The binder, a nanobody (VHH), covered a mostly helical surface of a HEAT repeat protein from Actinomycetes, where charged side chains lay alongside aromatic and aliphatic ones. All structures and changes in binding described here came from computation, not measurement.

Target sequence: MALTLENAIIQLSDRASAKRRSAAKRLRKLADETAGPALLHSLQGEIGDRRTWETQYEMIMALGACGYRPAVGFLAELAKQPTDDTALHLALGDSIVRLRSPQEGFAAPLEWCLDRGDPSLVDGALRAVAALRAVLDAGTVDRVLDFLDPLDPYDGLRFWAAVAATEWPGERVHTFLESCVAGPRADVADAAATSLESRYQS

Starting nanobody: EVKLVESGGGLVQPGGSLRLSCAASGSLSFLFDVGWYRQTPGKQRDLVADINYFGSTHYGDSVKGRFTISRDNTKNTVYLQMNSLKPEDTAVYYCYGESFDVTDYWGQGTQVTVSS

Backbone model:
């Protein structure tokens, strides 16, 4: 049987990292803001052990999913730290966008991530934009595409933009998607082809 | 939606090898965790191996050292290389994936039989 909200919150303090990870994943699925204080507290204790990055990932994602906005300051400080840990920065970008966008719209948190210049952070932010089907204004779209244009097309960082672009206006977006279809990665090309099809039929 | 289709099962002698493949009809890039479970009649599905989006792997104790999981997002395929097969490895093997939004996807299963 799946953990209840109360039992998942209790399990966040289990001695075993795998159990803390399962609890965070359950709380992510429940998406109940009342778990926010426990998730933030647990993450603050978890972040000191690099061996538990999978647990940290789930705690960060759960904070974003449950909408606990008071966590934004802590997540932003983590995102500013230089790191080789691309998985955590992916989760940070994703959750920061989810936490900030209800009150600020998508441009502010996405542009904040772009200003950091960290491709993993931006990739996570774009994943949230895609998942939430965000419609971006042309200026913000231009910033995203300016960021992506010089990147290595083999690195996969265009994938979430290709997915999200279904909702984005403009001829530059159409050109971007066509270039992705012609590009070297099948996953990006398939996502872009799907978005082009959806845009044509709308 | 992601649809998972297994291939590569069959009959093999003890000590032999098989390679299972799982093709995703959508993109593997939508999936955070992908992997393999197996089930023998009357038992629950047991984890064989999984691999996350970043390449981190986990194996069941009974297969550790004998099986290797790999993932190629560019080809939308997950592989399970099974070496040193034993009769107790006989089971239906299911490809499994979990999206970033924690939605589960299961393949139809492929039979692996290890018998002399």
């Amino acid at each position: 049987m799946a953990l209840t909200l109360e039992n998942a919150i209790i399990q966040l303090s289990d001695r075993a990292s795998a159990k803390r990870r399962s609890a965070a994943k359950r709380l992510r699925k429940l998406a109940d803001e009342t778990a926010g204080p426990a998730l933030l507290h647990s993450l603050q204790g978890e972040i000191g052990d690099r061996r538990t990055w999978e647990t940290q990932y789930e705690m960060i994602m759960a904070l974003g999913a449950c909408g606990y906005r008071p966590a934004v300051g802590f997540l932003a400080e983590l995102a500013k730290q230089p790191t080789d840990d691309t998985a955590l920065h992916l989760a940070l970008g994703d959750s920061i966008v989810r936490l900030r966008s209800p009150q600020e719209g998508f441009a502010a948190p996405l542009e904040w991530c772009l200003d950091r210049g960290d491709p993993s952070l931006v990739d996570g932010a774009l994943r949230a934009v895609a998942a939430l089907r965000a419609v971006l204004d042309a200026g913000t779209v231009d910033r995203v595409l300016d960021f992506l244009d010089p990147l290595d097309p083999y690195d996969g960082l265009r994938f979430w933009a290709a997915v999200a672009a279904t909702e984005w206006p403009g001829e530059r977006v159409h050109t971007f998607l066509e270039s992705c279809v012609a590009g070297p990665r099948a996953d990006v090309a398939d996502a872009a082809a799907t978005s082009l099809e959806s845009r044509y039929q709308s | 939606e992601v649809k998972l289709v297994e291939s590569g099962g069959g009959l093999v002698q003890p000590g032999g090898s098989l390679r299972l493949s799982c093709a995703a009809s959508g993109s593997l890039s939508f999936l955070f965790d992908v992997g393999w479970y197996r089930q023998t009649p009357g038992k629950q599905r047991d984890l064989v191996a999984d691999i996350n989006y970043f390449g981190s792997t986990h194996y069941g104790d009974s297969v550790k050292g004998r099986f290797t999981i790999s993932r190629d997002n560019t080809k939308n395929t997950v592989y399970l290389q099974m070496n040193s097969l034993k009769p107790e490895d006989t089971a239906v093997y299911y490809c499994y994936g979990e999206s970033f939004d924690v939605t589960d996807y299961w393949g139809q299963g492929t039979q692996v039989t290890v018998s002399s």

Residues were numbered sequentially along each chain, without an antibody numbering scheme. Each mutant was compared with the parent sequence, meaning the best design up to that point.

## Mutant 1: position 32

With F to Q at position 32, in CDR1, binding was predicted to be stronger than in the parent sequence. The phenylalanine had rested against target Y57. Glutamine kept that contact and added hydrogen bonds to target R28, Y57 and E58, suggesting that an amide, both donor and acceptor, suited these polar surroundings. The substitution was carried forward.

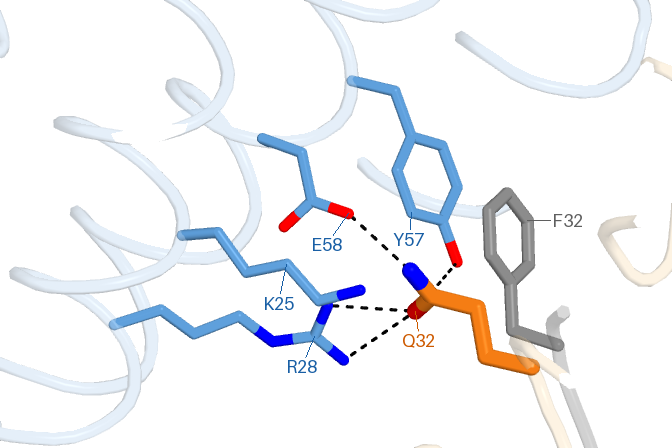
F to Q at position 32 beside target K25, R28, Y57 and E58, with the old side chain gray, the new one orange and target residues blue. These views use one predicted model apiece and draw its polar contacts as dashes; a bond that most other predictions lack is treated as absent in the text.

## Mutant 2: position 100

The computed effect of F to W at position 100, in CDR3, was neutral. Both rings lay against target R127 and W160, and the backbone hydrogen bond to target R28 persisted. Tryptophan also reached target Y57, apparently without net benefit, and F100 was retained.

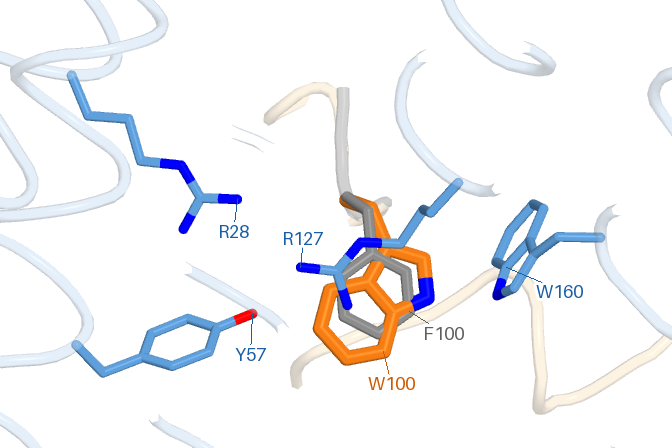
F to W at position 100, with target R28, Y57, R127 and W160.

## Mutant 3: position 54

It appeared that F to I at position 54, in CDR2, left predicted affinity far lower. The phenylalanine had nestled among target W53, Y57, A87 and L90, whereas isoleucine touched only W53. A shorter, branched side chain probably could not fill this hydrophobic site as the flat ring had. The mutant was discarded.

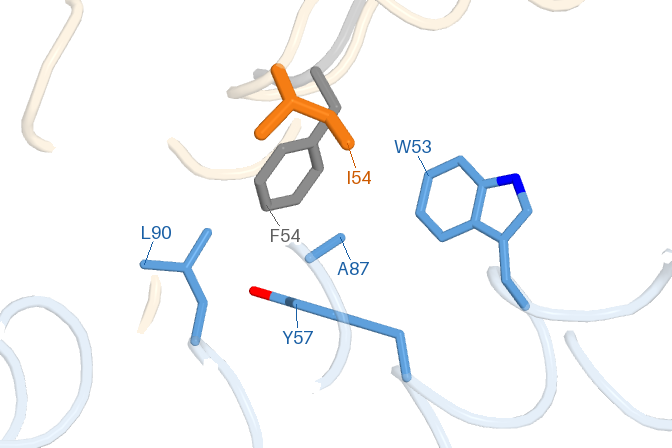
F to I at position 54, with target W53, Y57, A87 and L90.

## Mutant 4: position 101

In the mutant with D to E at position 101, in CDR3, modelled binding was stronger than in the parent sequence. Aspartate had only grazed target A131. Glutamate settled against it and formed a salt bridge with target R98, plausibly because the extra methylene extended its reach. This mutant became the parent sequence.

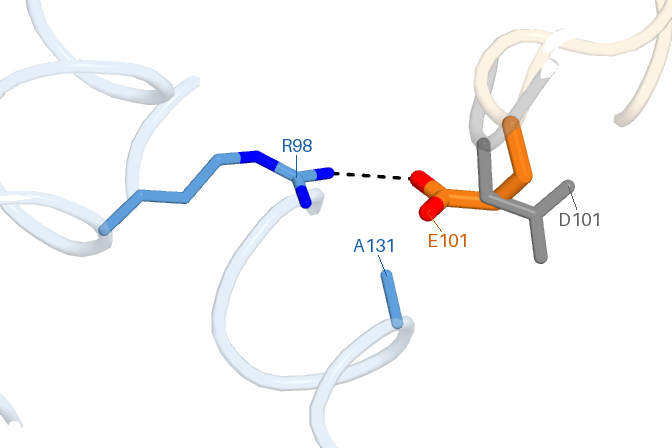
D to E at position 101, with target R98 and A131.

## Mutant 5: position 104

The predicted effect of D to W at position 104, in CDR3, was strongly detrimental. Aspartate had formed a salt bridge with target K29, while tryptophan found no lasting contact. Binder E98 also lost its bridge to K29. Removing acidic partners from this lysine may have been costly, although the added bulk could also have disturbed the loop. D104 was kept.

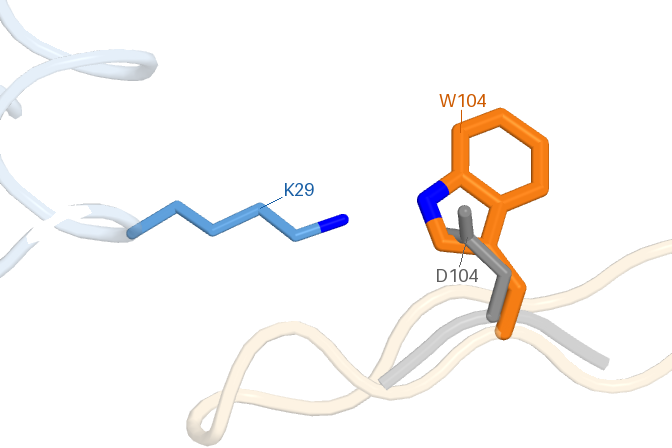
D to W at position 104, with target K29.

## Mutant 6: position 100

Tested again, now alongside E101, F to W at position 100 seemed to leave computed affinity where it was. As before, tryptophan preserved the contacts with target R28, R127 and W160 and added one with Y57. The site apparently accepted either ring, and the parent sequence stood.

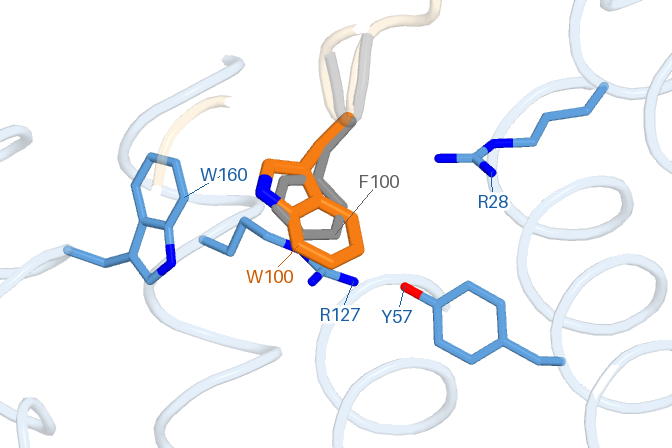
F to W at position 100 in the E101 background, with target R28, Y57, R127 and W160.

## Mutant 7: position 53

With Y to F at position 53, in CDR2, binding was predicted to be about as strong as in the parent sequence. Tyrosine had made no persistent target contact. Phenylalanine leaned on target Y57 and L90, while the salt bridge from binder E98 to target K29 disappeared. These changes may have offset each other, or both may have mattered little. Y53 remained.

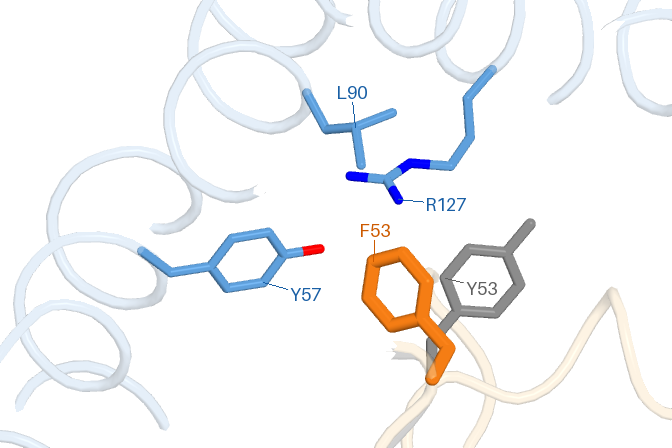
Y to F at position 53, with target Y57, L90 and R127.

## Mutant 8: position 30

The modelled effect of F to N at position 30, in CDR1, was severely detrimental. Phenylalanine had covered a hydrophobic patch formed by target F159, W160 and V163. Asparagine reached only F159 and was probably too small and polar to bury the patch. It was not adopted.

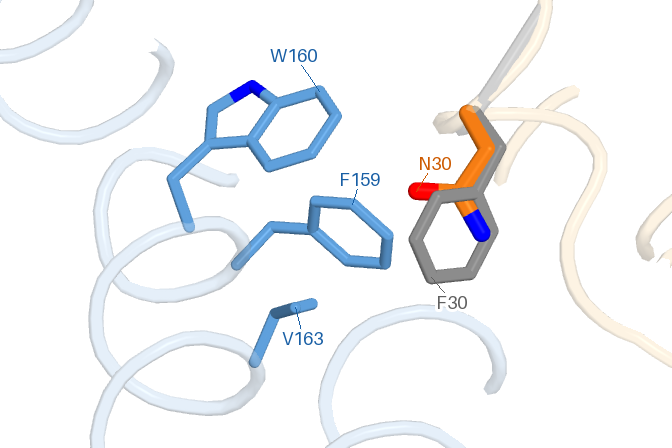
F to N at position 30, with target F159, W160 and V163.

## Mutant 9: position 58

H to Y at position 58, in CDR2, appeared to leave predicted affinity essentially unchanged. Histidine had hydrogen-bonded to target E54, whereas tyrosine did not engage the target steadily, and the bridge between binder E98 and target K29 was again lost. Neither interaction seemed essential. The parent sequence was retained.

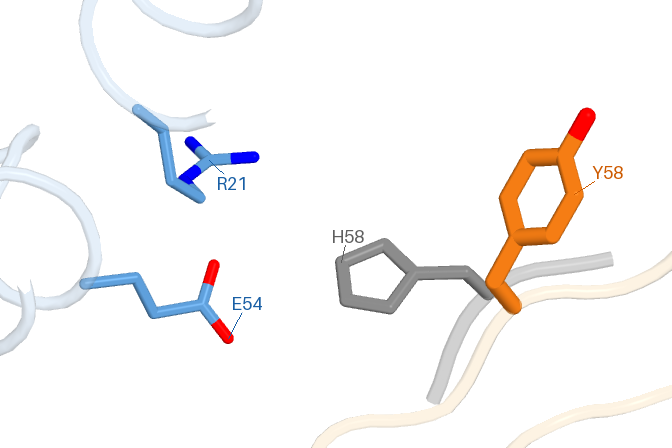
H to Y at position 58, with target R21 and E54.

## Mutant 10: position 30

In the mutant with F to W at position 30, computed binding was weaker than in the parent sequence. Tryptophan kept contact with target W160 and V163 but lost F159. The penalty was smaller than with asparagine, suggesting that aromatic character helped but that phenylalanine fitted the patch better. F30 stayed.

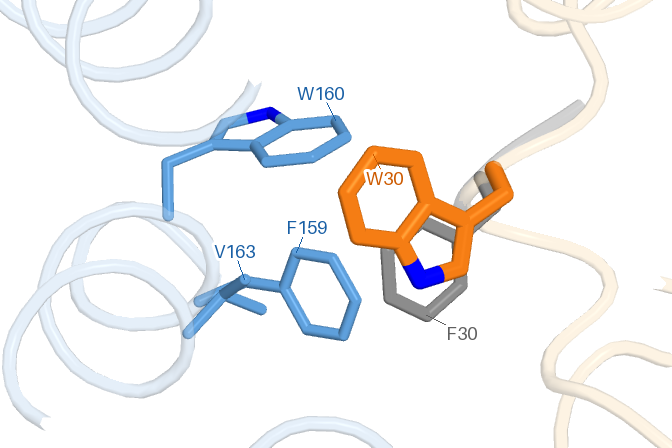
F to W at position 30, with target F159, W160 and V163.

## Mutant 11: position 102

The predicted effect of V to W at position 102, in CDR3, was favorable. Valine had touched target R28 and K29, and tryptophan extended this to K25. A broad indole ring can lie along the aliphatic stems of basic residues and attract their charges, which may explain the gain.

Other contacts changed too. Binder S27 and S29 drew against target D187, with S27 hydrogen-bonding to its backbone. Binder Q32 lost its hydrogen bond to target E58, E98 its bridge to K29, and F100 its backbone bond to R28. The substitution was carried forward.

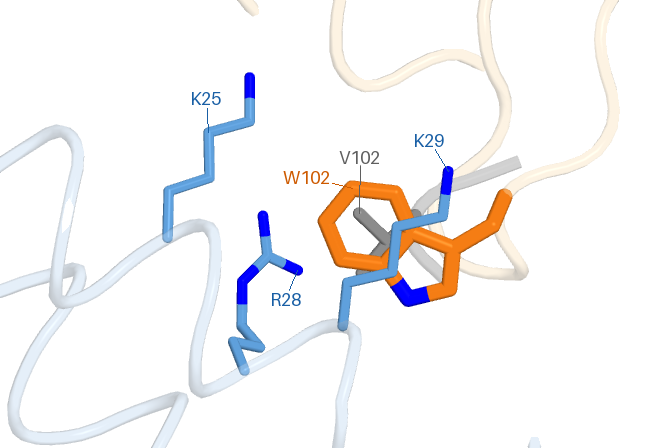
V to W at position 102, with target K25, R28 and K29.

## Mutant 12: position 27

It seemed that S to R at position 27, in CDR1, left modelled affinity lower. Serine had sat against target F159 and D187 and hydrogen-bonded to the D187 backbone. Arginine merely brushed target T194. Binder S29 lost its hold on D187, and the backbone hydrogen bond between binder T74 and target A186 broke. Despite the acidic residues nearby, arginine was probably too long for this spot, and it was rejected.

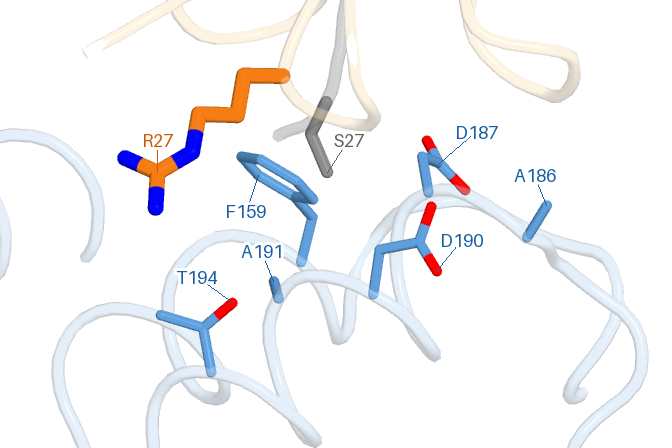
S to R at position 27, with target F159, A186, D187, D190, A191 and T194.

## Mutant 13: position 27

With S to A at position 27, binding was expected to be about as strong as in the parent sequence. Alanine remained against target F159 and D187 without the hydrogen bond, so small size appeared to matter more than the hydroxyl. Binder S29 sat less closely on D187, and binder E101 lost its bridge to target R98, casting some doubt on that bridge's importance. S27 was kept.

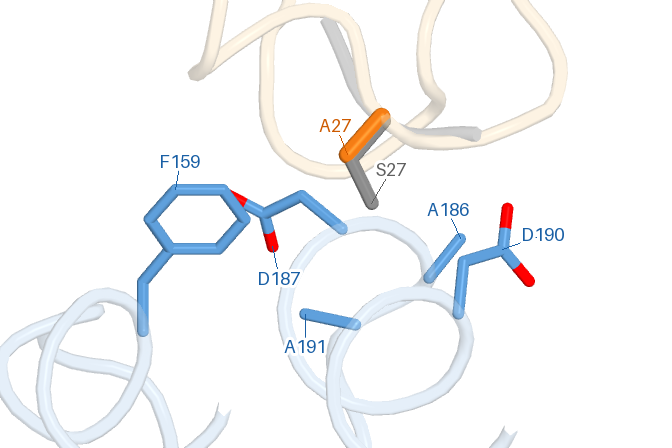
S to A at position 27, with target F159, A186, D187, D190 and A191.

## Mutant 14: position 58

The computed effect of H to N at position 58 was favorable. In this background the histidine no longer contacted the target consistently, nor did the asparagine replacing it. Elsewhere, binder Y53 lost a hydrogen bond to target W160. The contacts did not explain the improvement. This mutant became the parent sequence.

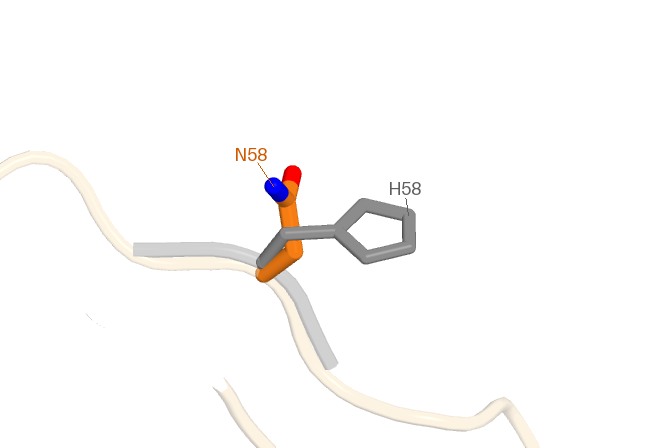
H to N at position 58, with no target residue close enough to be drawn.

## Mutant 15: position 27

S to D at position 27 appeared to leave predicted affinity much lower. Aspartate still touched target F159 but lost D187, and the binder shifted on the target. Binder S29 parted from D187, and Q32 lost its hydrogen bond to target R28. New salt bridges (binder D33 to target R28, binder D50 to target K25) and the restored bond from binder Y53 to target W160 did not compensate. Repulsion from target D187, and perhaps D190, was a plausible cause. The substitution was discarded.

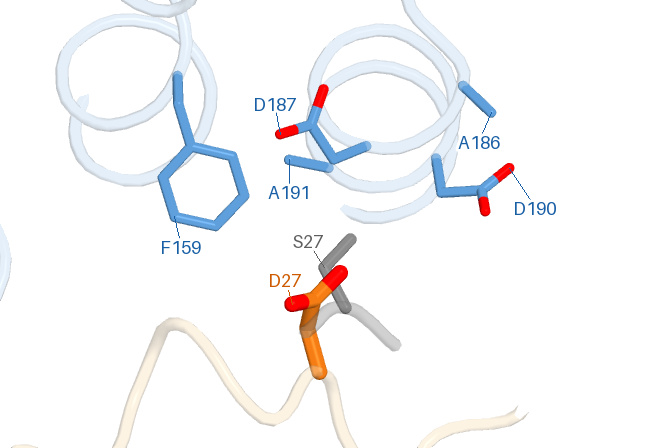
S to D at position 27, with target F159, A186, D187, D190 and A191.

## Final design and target preferences

The best design was mutant 14, which combined F to Q at position 32, H to N at position 58, D to E at position 101 and V to W at position 102. It was predicted to bind far better than the starting nanobody, with a confidently modelled interface.

Final sequence: EVKLVESGGGLVQPGGSLRLSCAASGSLSFLQDVGWYRQTPGKQRDLVADINYFGSTNYGDSVKGRFTISRDNTKNTVYLQMNSLKPEDTAVYYCYGESFEWTDYWGQGTQVTVSS

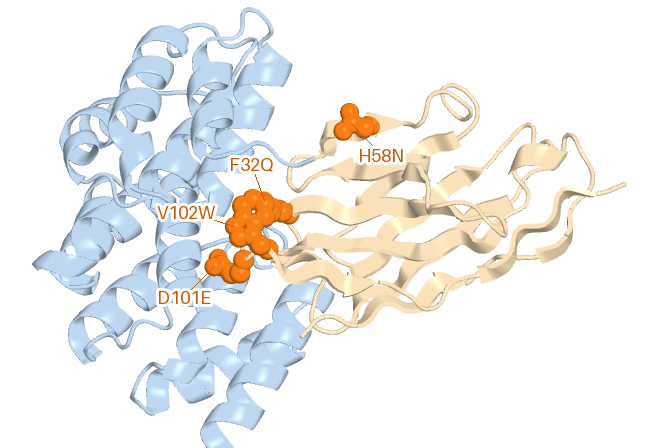
The final complex, with the target pale blue, the binder pale orange and side chains that differ from the start as orange spheres.

The predictions favored aromatic anchors on the target's hydrophobic patches: binder F30 on F159, W160 and V163, and binder F54 among W53, Y57, A87 and L90. Either F or W served at binder position 100, against target R127 and W160, while tryptophan was preferred to valine at 102, over target K25, R28 and K29.

Around these anchors, the models favored glutamine at binder position 32 near target R28, glutamate at 101 near target R98, aspartate over tryptophan at 104, and a small, uncharged residue at 27 beside target D187. Asparagine was preferred at 58 for unclear reasons. Further polar contacts, never tested by substitution, linked binder S29 to target D187, D33 to K25, N52 and S56 to E54, and framework T74 and N76 to the A186 backbone. The changes to avoid, according to the predictions, were shrinking or enlarging F30, trading F54 for a branched aliphatic residue, replacing D104 with a bulky ring, and placing a long basic or an acidic side chain at position 27.